A methionine on one of the target's helices lay at the heart of this site, ringed in the starting model by the binder's aromatic and aliphatic side chains. The target was a DUF2007 domain-containing protein from Methanomicrobiales: MTTTSDTVLVIATEYLGPAAITLLERQTKFHMNGLTFRDLEPSHCADLSKWVGIASAMFIEQDQAQELADKIKRVGI

Against it sat a 69-residue minibinder: ENFVLEAFRKFFKKNPEARGQIDVIFDPDEDAYILSYGGNEFEIPPNSKLDAEKISQASSIDEFIKAIR

A model of the two together, with the target as the first chain:
């Protein structure tokens, strides 16, 4: 488990609650060539932020989903 | 933004425990959200004709799933 994945999970949990880990694991697996979320590195965060922003819009308001995406993207900078 | 997506948010705001019961991705090849529940997949395209009021008023994950079938 990487420091990057821990940081992203904490951020996403703030917006999505306990369901955050399930959503994150699904996005890396489906959209990121089967990446295991626990192996997340800074270089993955831009792509992950895009997919999380799109998927989370089903659960939370669009401005909150964009805010979540932006925070995830910044983890990789 | 469409009314069906707003109805999903309303349901999940009232039923936060249900957020963990559904797998969600967006499939750009199908231009649709793919929801997975109980071994079944539900494709929700942008032109979906689902009843937004029925979805938003669902009181359980089972009612939600019936509303989107």
């Amino acid at each position: 488990m990487t420091t990057t994945s821990d940081t992203v999970l904490v951020i996403a949990t703030e917006y999505l609650g306990p369901a955050a880990i399930t959503l994150l694991e699904r996005q890396t697996k489906f959209h990121m060539n089967g990446l295991t979320f626990r192996d997340l590195e800074p270089s993955h965060c831009a792509d992950l932020s895009k997919w999380v922003g799109i998927a989370s819009a089903m659960f939370i308001e669009q401005d909150q989903a964009q805010e979540l995406a932006d925070k995830i993207k910044r983890v990789g900078i | 933004e469409n009314f069906v997506l707003e109805a999903f948010r309303k349901f999940f705001k009232k039923n936060p425990e249900a957020r963990g019961q559904i797998d969600v991705i967006f499939d750009p090849d199908e231009d649709a959200y793919i929801l997975s529940y109980g071994g079944n997949e539900f494709e929700i395209p942008p032109n979906s004709k689902l009843d937004a009021e029925k979805i938003s008023q669902a009181s359980s994950i089972d009612e939600f799933i019936k509303a989107i079938r």

Every structure and every shift in binding here was computed, and none was measured. Each candidate carried swaps made in the best design so far, the parent sequence.

We began with p.Glu1Leu, p.Arg9Ser, p.Phe26Gln and p.Leu35Glu. In the binder's first helix, Arg9 hydrogen-bonded to the backbone of target Ala57 and Ile60. On its strands, Phe26 touched target Ile54 and Leu35 touched that central methionine, Met58; Glu1 had no lasting partner. The candidate scored far below the start, and could not be placed reliably on the target. Shortening the arginine and making hydrophobic contacts polar could both have contributed.

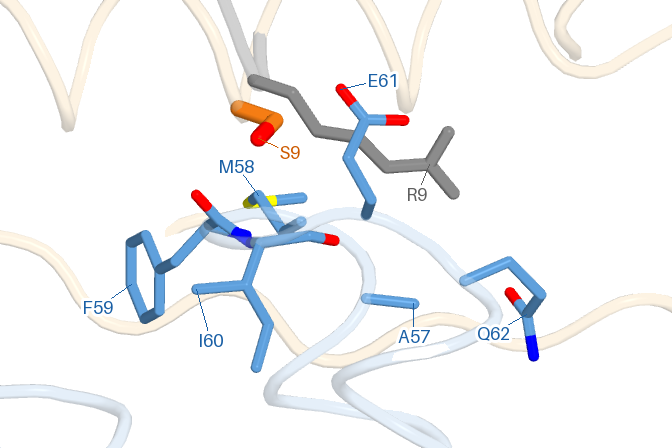
The p.Arg9Ser swap laid onto the earlier pose, with the old side chain gray, the new one orange and target Ala57 to Gln62 blue. Dashes in these pictures mark polar contacts in a single prediction; only those that persist from model to model count as bonds in the text.

Next came p.Leu5Phe, p.Arg9Lys, p.Phe12Tyr and p.Arg19Val. Alongside binder Arg9, the helical residues Leu5, Phe12 and Arg19 together covered target Ala57, Met58 and Phe59. Binding was predicted to weaken greatly, again without a dependable pose. Lysine's charge may not have replaced arginine's hydrogen-bonding geometry, though any of the swaps could have been responsible.

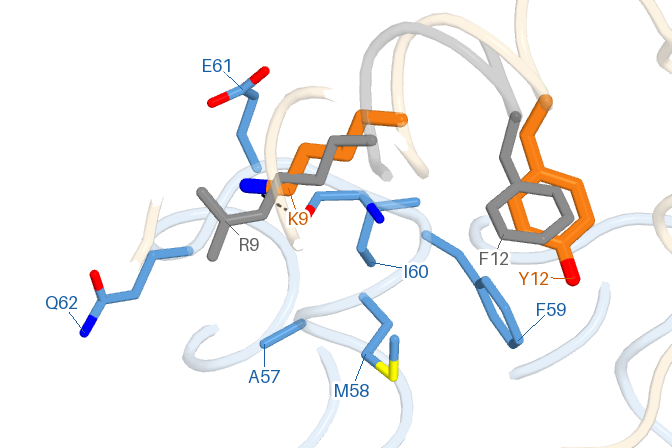
The p.Arg9Lys and p.Phe12Tyr swaps beside target Ala57 to Gln62.

The pair p.Arg9Gln and p.Phe26Leu changed that same arginine and the ring resting on target Ile54. It scored far below the parent sequence, and its placement was uncertain. Glutamine perhaps lacked the reach, or leucine the broad face, of the residue it replaced.

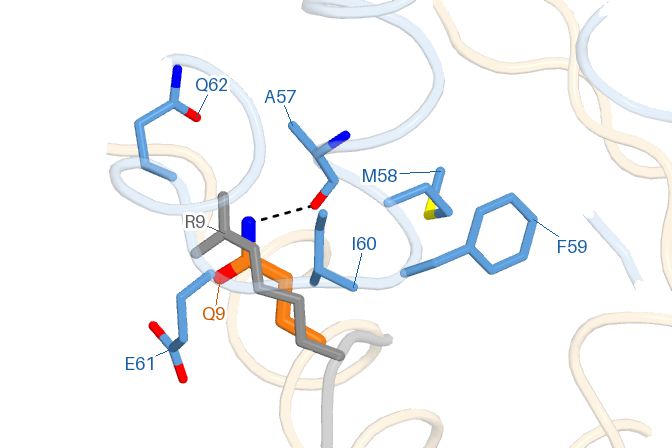
The p.Arg9Gln swap with target Ala57 to Gln62.

Another candidate joined p.Phe12Tyr to p.Val24Ala. Both original side chains lay against target Met58 and Phe59, and the valine, on the first strand, also made a backbone hydrogen bond to target Gln27. The prediction was much weaker binding, with no trustworthy pose. This hydrophobic patch may have tolerated the added hydroxyl or the lost methyl groups poorly.

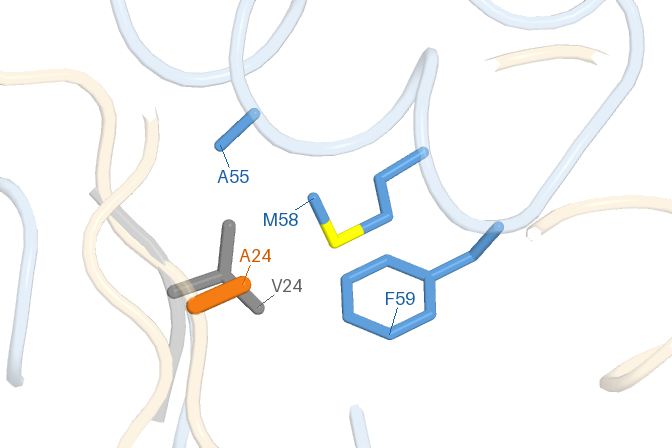
The p.Val24Ala swap near target Ala55, Met58 and Phe59.

Then p.Val24Ile enlarged that valine, while p.Tyr33Trp replaced a second-strand tyrosine that touched target Ile54 and Met58 and hydrogen-bonded to the Ile54 backbone. This candidate scored below the parent sequence. Isoleucine kept the valine's contacts; tryptophan reached target Ala55 but lost the hydrogen bond, a plausible source of the decline.

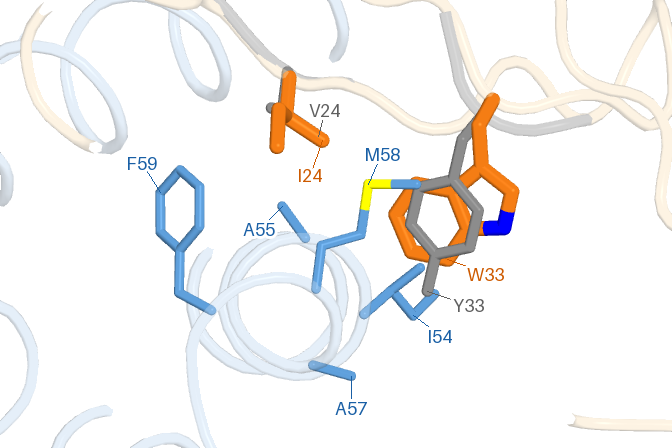
The p.Val24Ile and p.Tyr33Trp swaps among target Ile54, Ala55, Met58 and Phe59.

In the helices, p.Phe8Ile altered a contact with target Met58, and p.Gly20Leu replaced a glycine that only grazed target Ala19. Together they were predicted to strengthen binding, and both entered the parent sequence. Binder Ile8 still met Met58, Leu20 lay against target Pro18 and Ala19, and binder Arg19 gained a hydrogen bond to the backbone of target Phe59. The leucine probably covered unused nonpolar surface, although it was never tested alone.

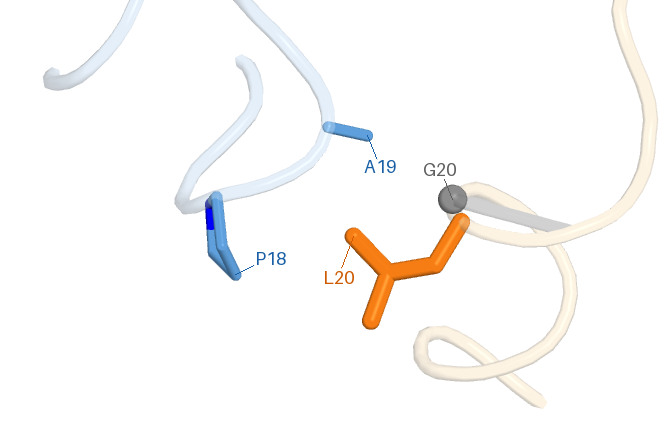
The p.Gly20Leu swap beside target Pro18 and Ala19.

From there came p.Leu5Lys, p.Ile22Phe, p.Val24Ile and p.Tyr33Asp. Binder Leu5, Val24 and Tyr33 all touched target Met58, while binder Ile22 brushed target Phe59. The candidate scored far below its parent, with no convincing docked arrangement. Putting charges around the methionine was a likely cost, and crowding may have added to it.

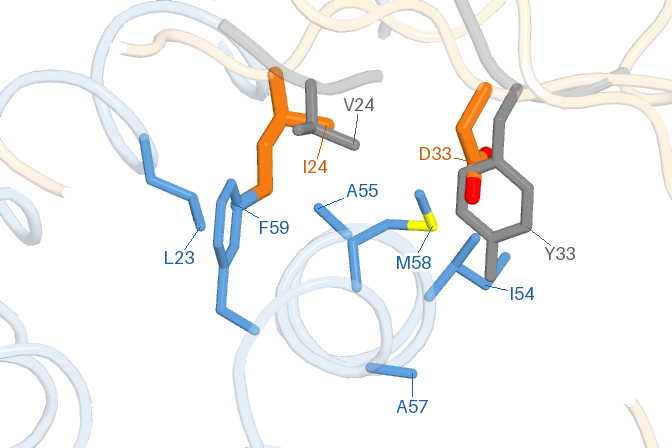
The p.Val24Ile and p.Tyr33Asp swaps with target Leu23, Ile54, Met58 and Phe59.

The swaps p.Arg9Ala and p.Leu35Ile changed the arginine bonded to target Ala57 and Ile60 and the leucine on target Met58. They were predicted to weaken binding sharply. Isoleucine held its contact, but alanine merely skimmed the target, and the hydrogen bonds vanished. That loss seemed the likeliest cause, and a new salt bridge from binder Asp23 to target Arg26 did not make up for it.

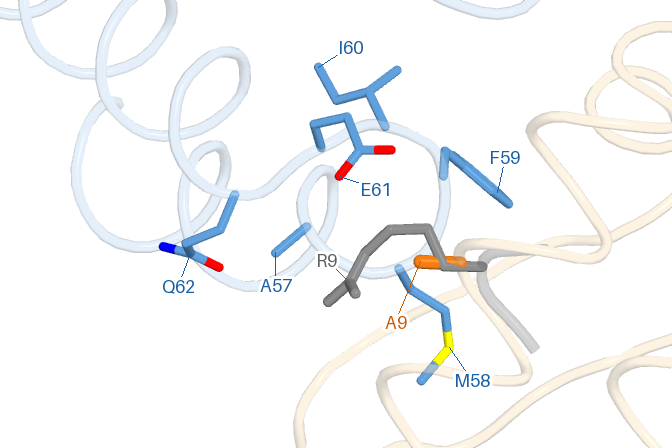
The p.Arg9Ala swap facing target Ala57 to Gln62.

The next candidate combined p.Glu1Ser, p.Arg19Met, p.Ile25Val and p.Ala52Ser. Binder Arg19 had touched and hydrogen-bonded to target Phe59, Ile25 had rested on target Arg26 and Phe30, and the other two made no consistent contact. It scored above the parent sequence and took its place, with all four swaps. Met19 gave up the hydrogen bond but touched target Leu16, Ala19 and Phe59, and Val25 added target His31. Binder Asp23 formed a salt bridge with target Arg26, and binder Ile34 met target Phe30. A flexible nonpolar chain plausibly suited the patch around Leu16, but the credit could not be divided.

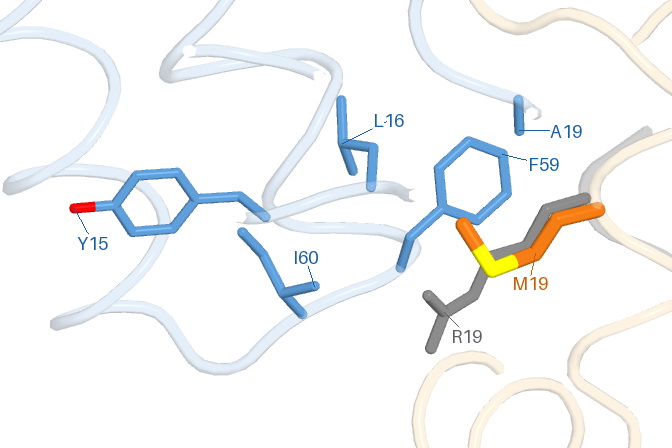
The p.Arg19Met swap near target Leu16, Ala19 and Phe59.

Back in the first helix, p.Arg9Tyr and p.Phe12Trp replaced the arginine bonded to target Ala57 and the ring against target Phe59. Predicted binding weakened greatly, and no reliable pose emerged. The bulky rings may have fitted badly, and tyrosine was unlikely to reproduce arginine's bonding.

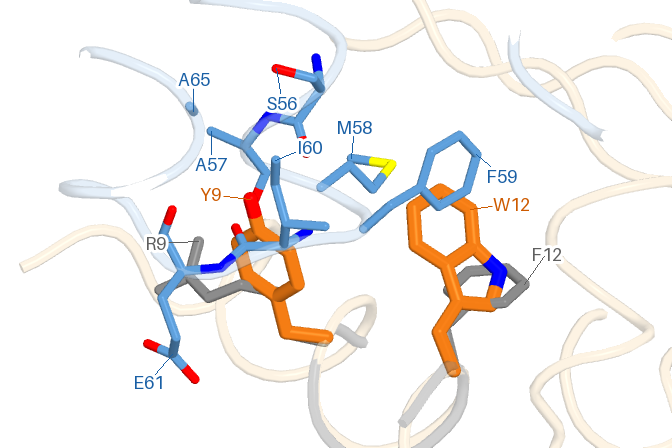
The p.Arg9Tyr and p.Phe12Trp swaps laid onto the earlier pose, by target Ser56 to Glu61.

With p.Ala7Gly and p.Ile61Val, the changes fell on helical binder residues lacking a regular target partner. The candidate scored about level with the parent sequence, which was retained. Neither new residue engaged the target, which probably explained the indifference.

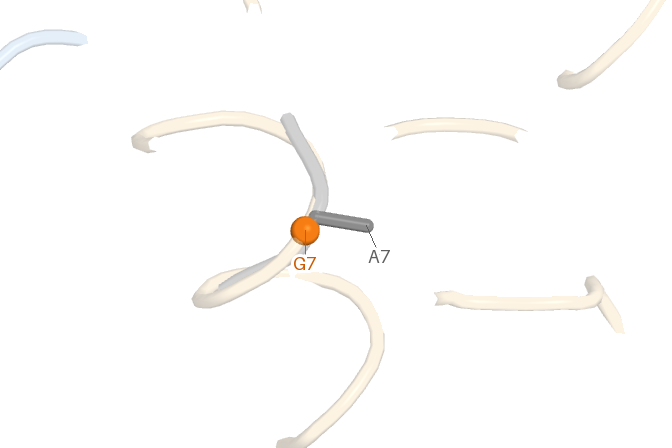
The p.Ala7Gly swap, with no target residue close enough to draw.

On the strands, p.Val24Phe and p.Leu35Ile changed neighbours of target Met58; the valine also touched target Ala55 and Phe59. This pair scored far below the parent sequence. Phe24 lost Ala55, Ile35 came away from the target, and binder Tyr33 lost its hydrogen bond to target Ile54. Since Ile35 had kept its contact earlier, the large ring may have wedged the surfaces apart.

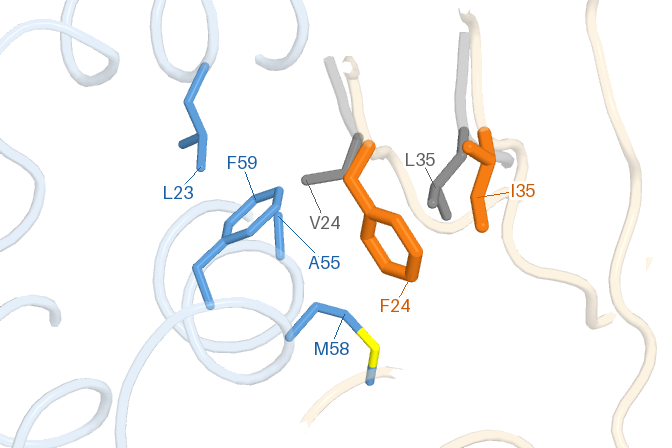
The p.Val24Phe and p.Leu35Ile swaps with target Leu23, Ala55, Met58 and Phe59.

Three reversions, p.Ile8Phe, p.Met19Arg and p.Val25Ile, then accompanied p.Pro46Leu, at a loop position with no stable contact. Binder Ile8 had touched target Met58, Met19 the target's Leu16 patch, and Val25 target Arg26, Phe30 and His31. The set was predicted to weaken binding. Arginine recovered its bond to the backbone of target Phe59 but lost methionine's packing, Ile25 no longer reached His31, and binder Ile34 left Phe30. Nonpolar coverage here appeared to outweigh the hydrogen bond.

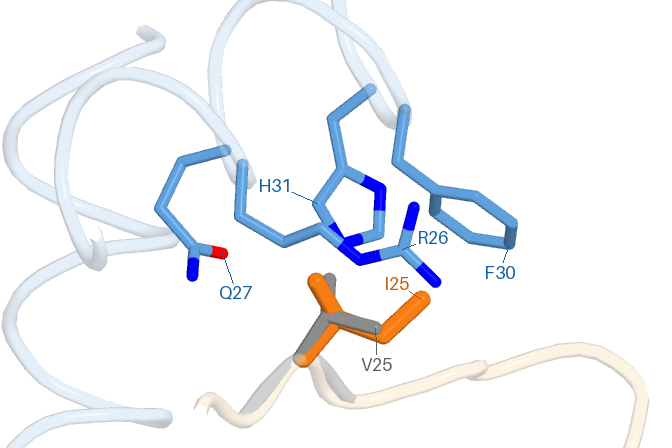
The p.Val25Ile swap beside target Arg26, Gln27, Phe30 and His31.

In the binder's third helix, p.Ser56Ala and p.Gln57Asn replaced residues without persistent target contacts. Predicted binding was essentially unchanged, and neither swap was kept. Both positions stayed out of the interface, presumably the reason.

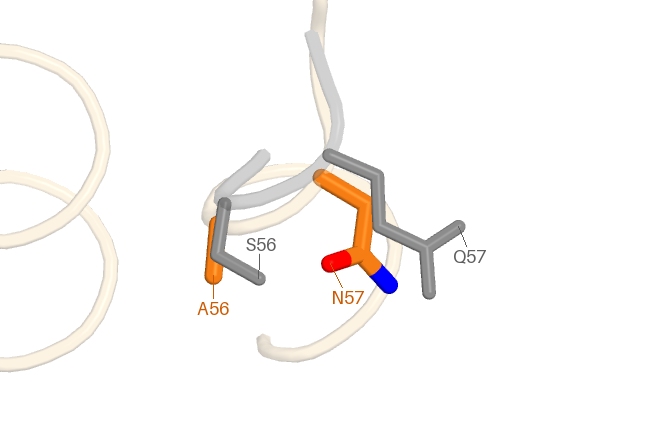
The p.Ser56Ala and p.Gln57Asn swaps, with no target residue within drawing range.

Another candidate paired p.Ile8Ser, at a contact with target Met58, with p.Asp31Glu, at an unengaged strand position. It scored much like the parent sequence, which stayed in place. Serine still touched Met58 and added a hydrogen bond to its backbone, perhaps offsetting the smaller hydrophobic surface.

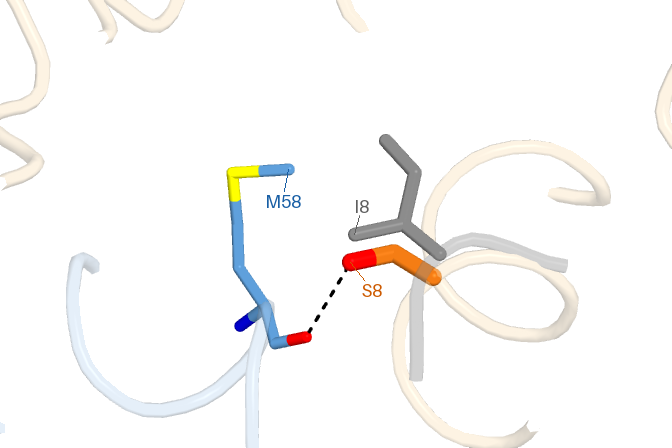
The p.Ile8Ser swap next to target Met58.

Where the first strand ran into a loop, p.Asp27Thr and p.Pro28Gly replaced residues resting on target Phe30 and Trp51, respectively. These swaps were predicted to weaken binding severely. Both contacts disappeared, as did that of binder Ile34 with Phe30. Trading rigid proline for glycine may have loosened the turn, though the aspartate could have mattered too.

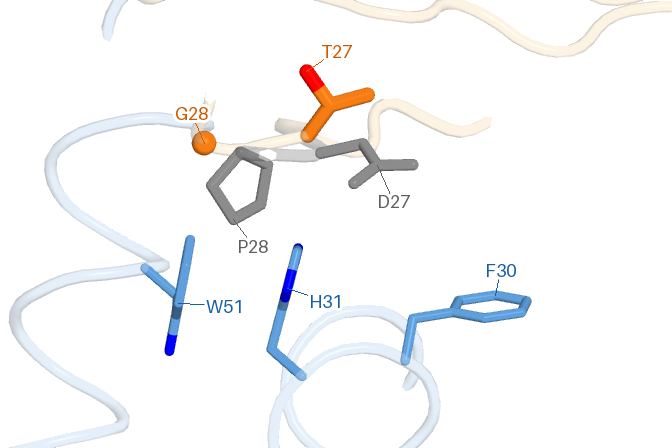
The p.Pro28Gly and p.Asp27Thr swaps near target Phe30, His31 and Trp51.

The best design overall therefore carried p.Glu1Ser, p.Phe8Ile, p.Arg19Met, p.Gly20Leu, p.Ile25Val and p.Ala52Ser. It scored far above the start, with a confidently modelled interface, and its sequence read: SNFVLEAIRKFFKKNPEAMLQIDVVFDPDEDAYILSYGGNEFEIPPNSKLDSEKISQASSIDEFIKAIR

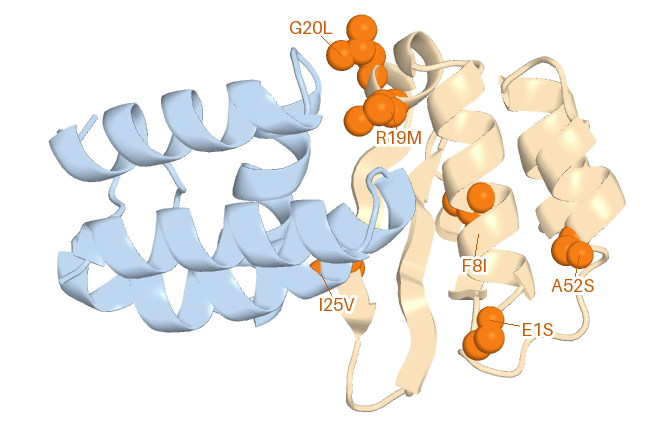
The whole final complex, target pale blue and binder pale orange, with side chains differing from the start as orange spheres.

So what did this target want? The predictions favored a close-fitting hydrophobic cover for target Ile54, Met58 and Phe59, made from binder Phe12, a compact Val24, Phe26, Tyr33 and Leu35, with Arg9 and Tyr33 hydrogen-bonding to the target's backbone. They also favored nonpolar side chains at binder positions 19 and 20, reaching target Leu16, Pro18 and Ala19. Binder Val25, Asp27, Pro28 and Ile34 lay along target Phe30, His31 and Trp51, while the binder's acidic Asp23 and Glu41 paired with target Arg26. Binder position 8 accepted either isoleucine or serine.

Because swaps always came in groups, advice on single positions remained an inference. Still, the predictions argued against replacing the binder's Arg9, resizing Val24, enlarging Phe12, giving up the Tyr33 hydroxyl or disturbing Asp27 and Pro28, and against putting new charges into the cover over the target's central methionine.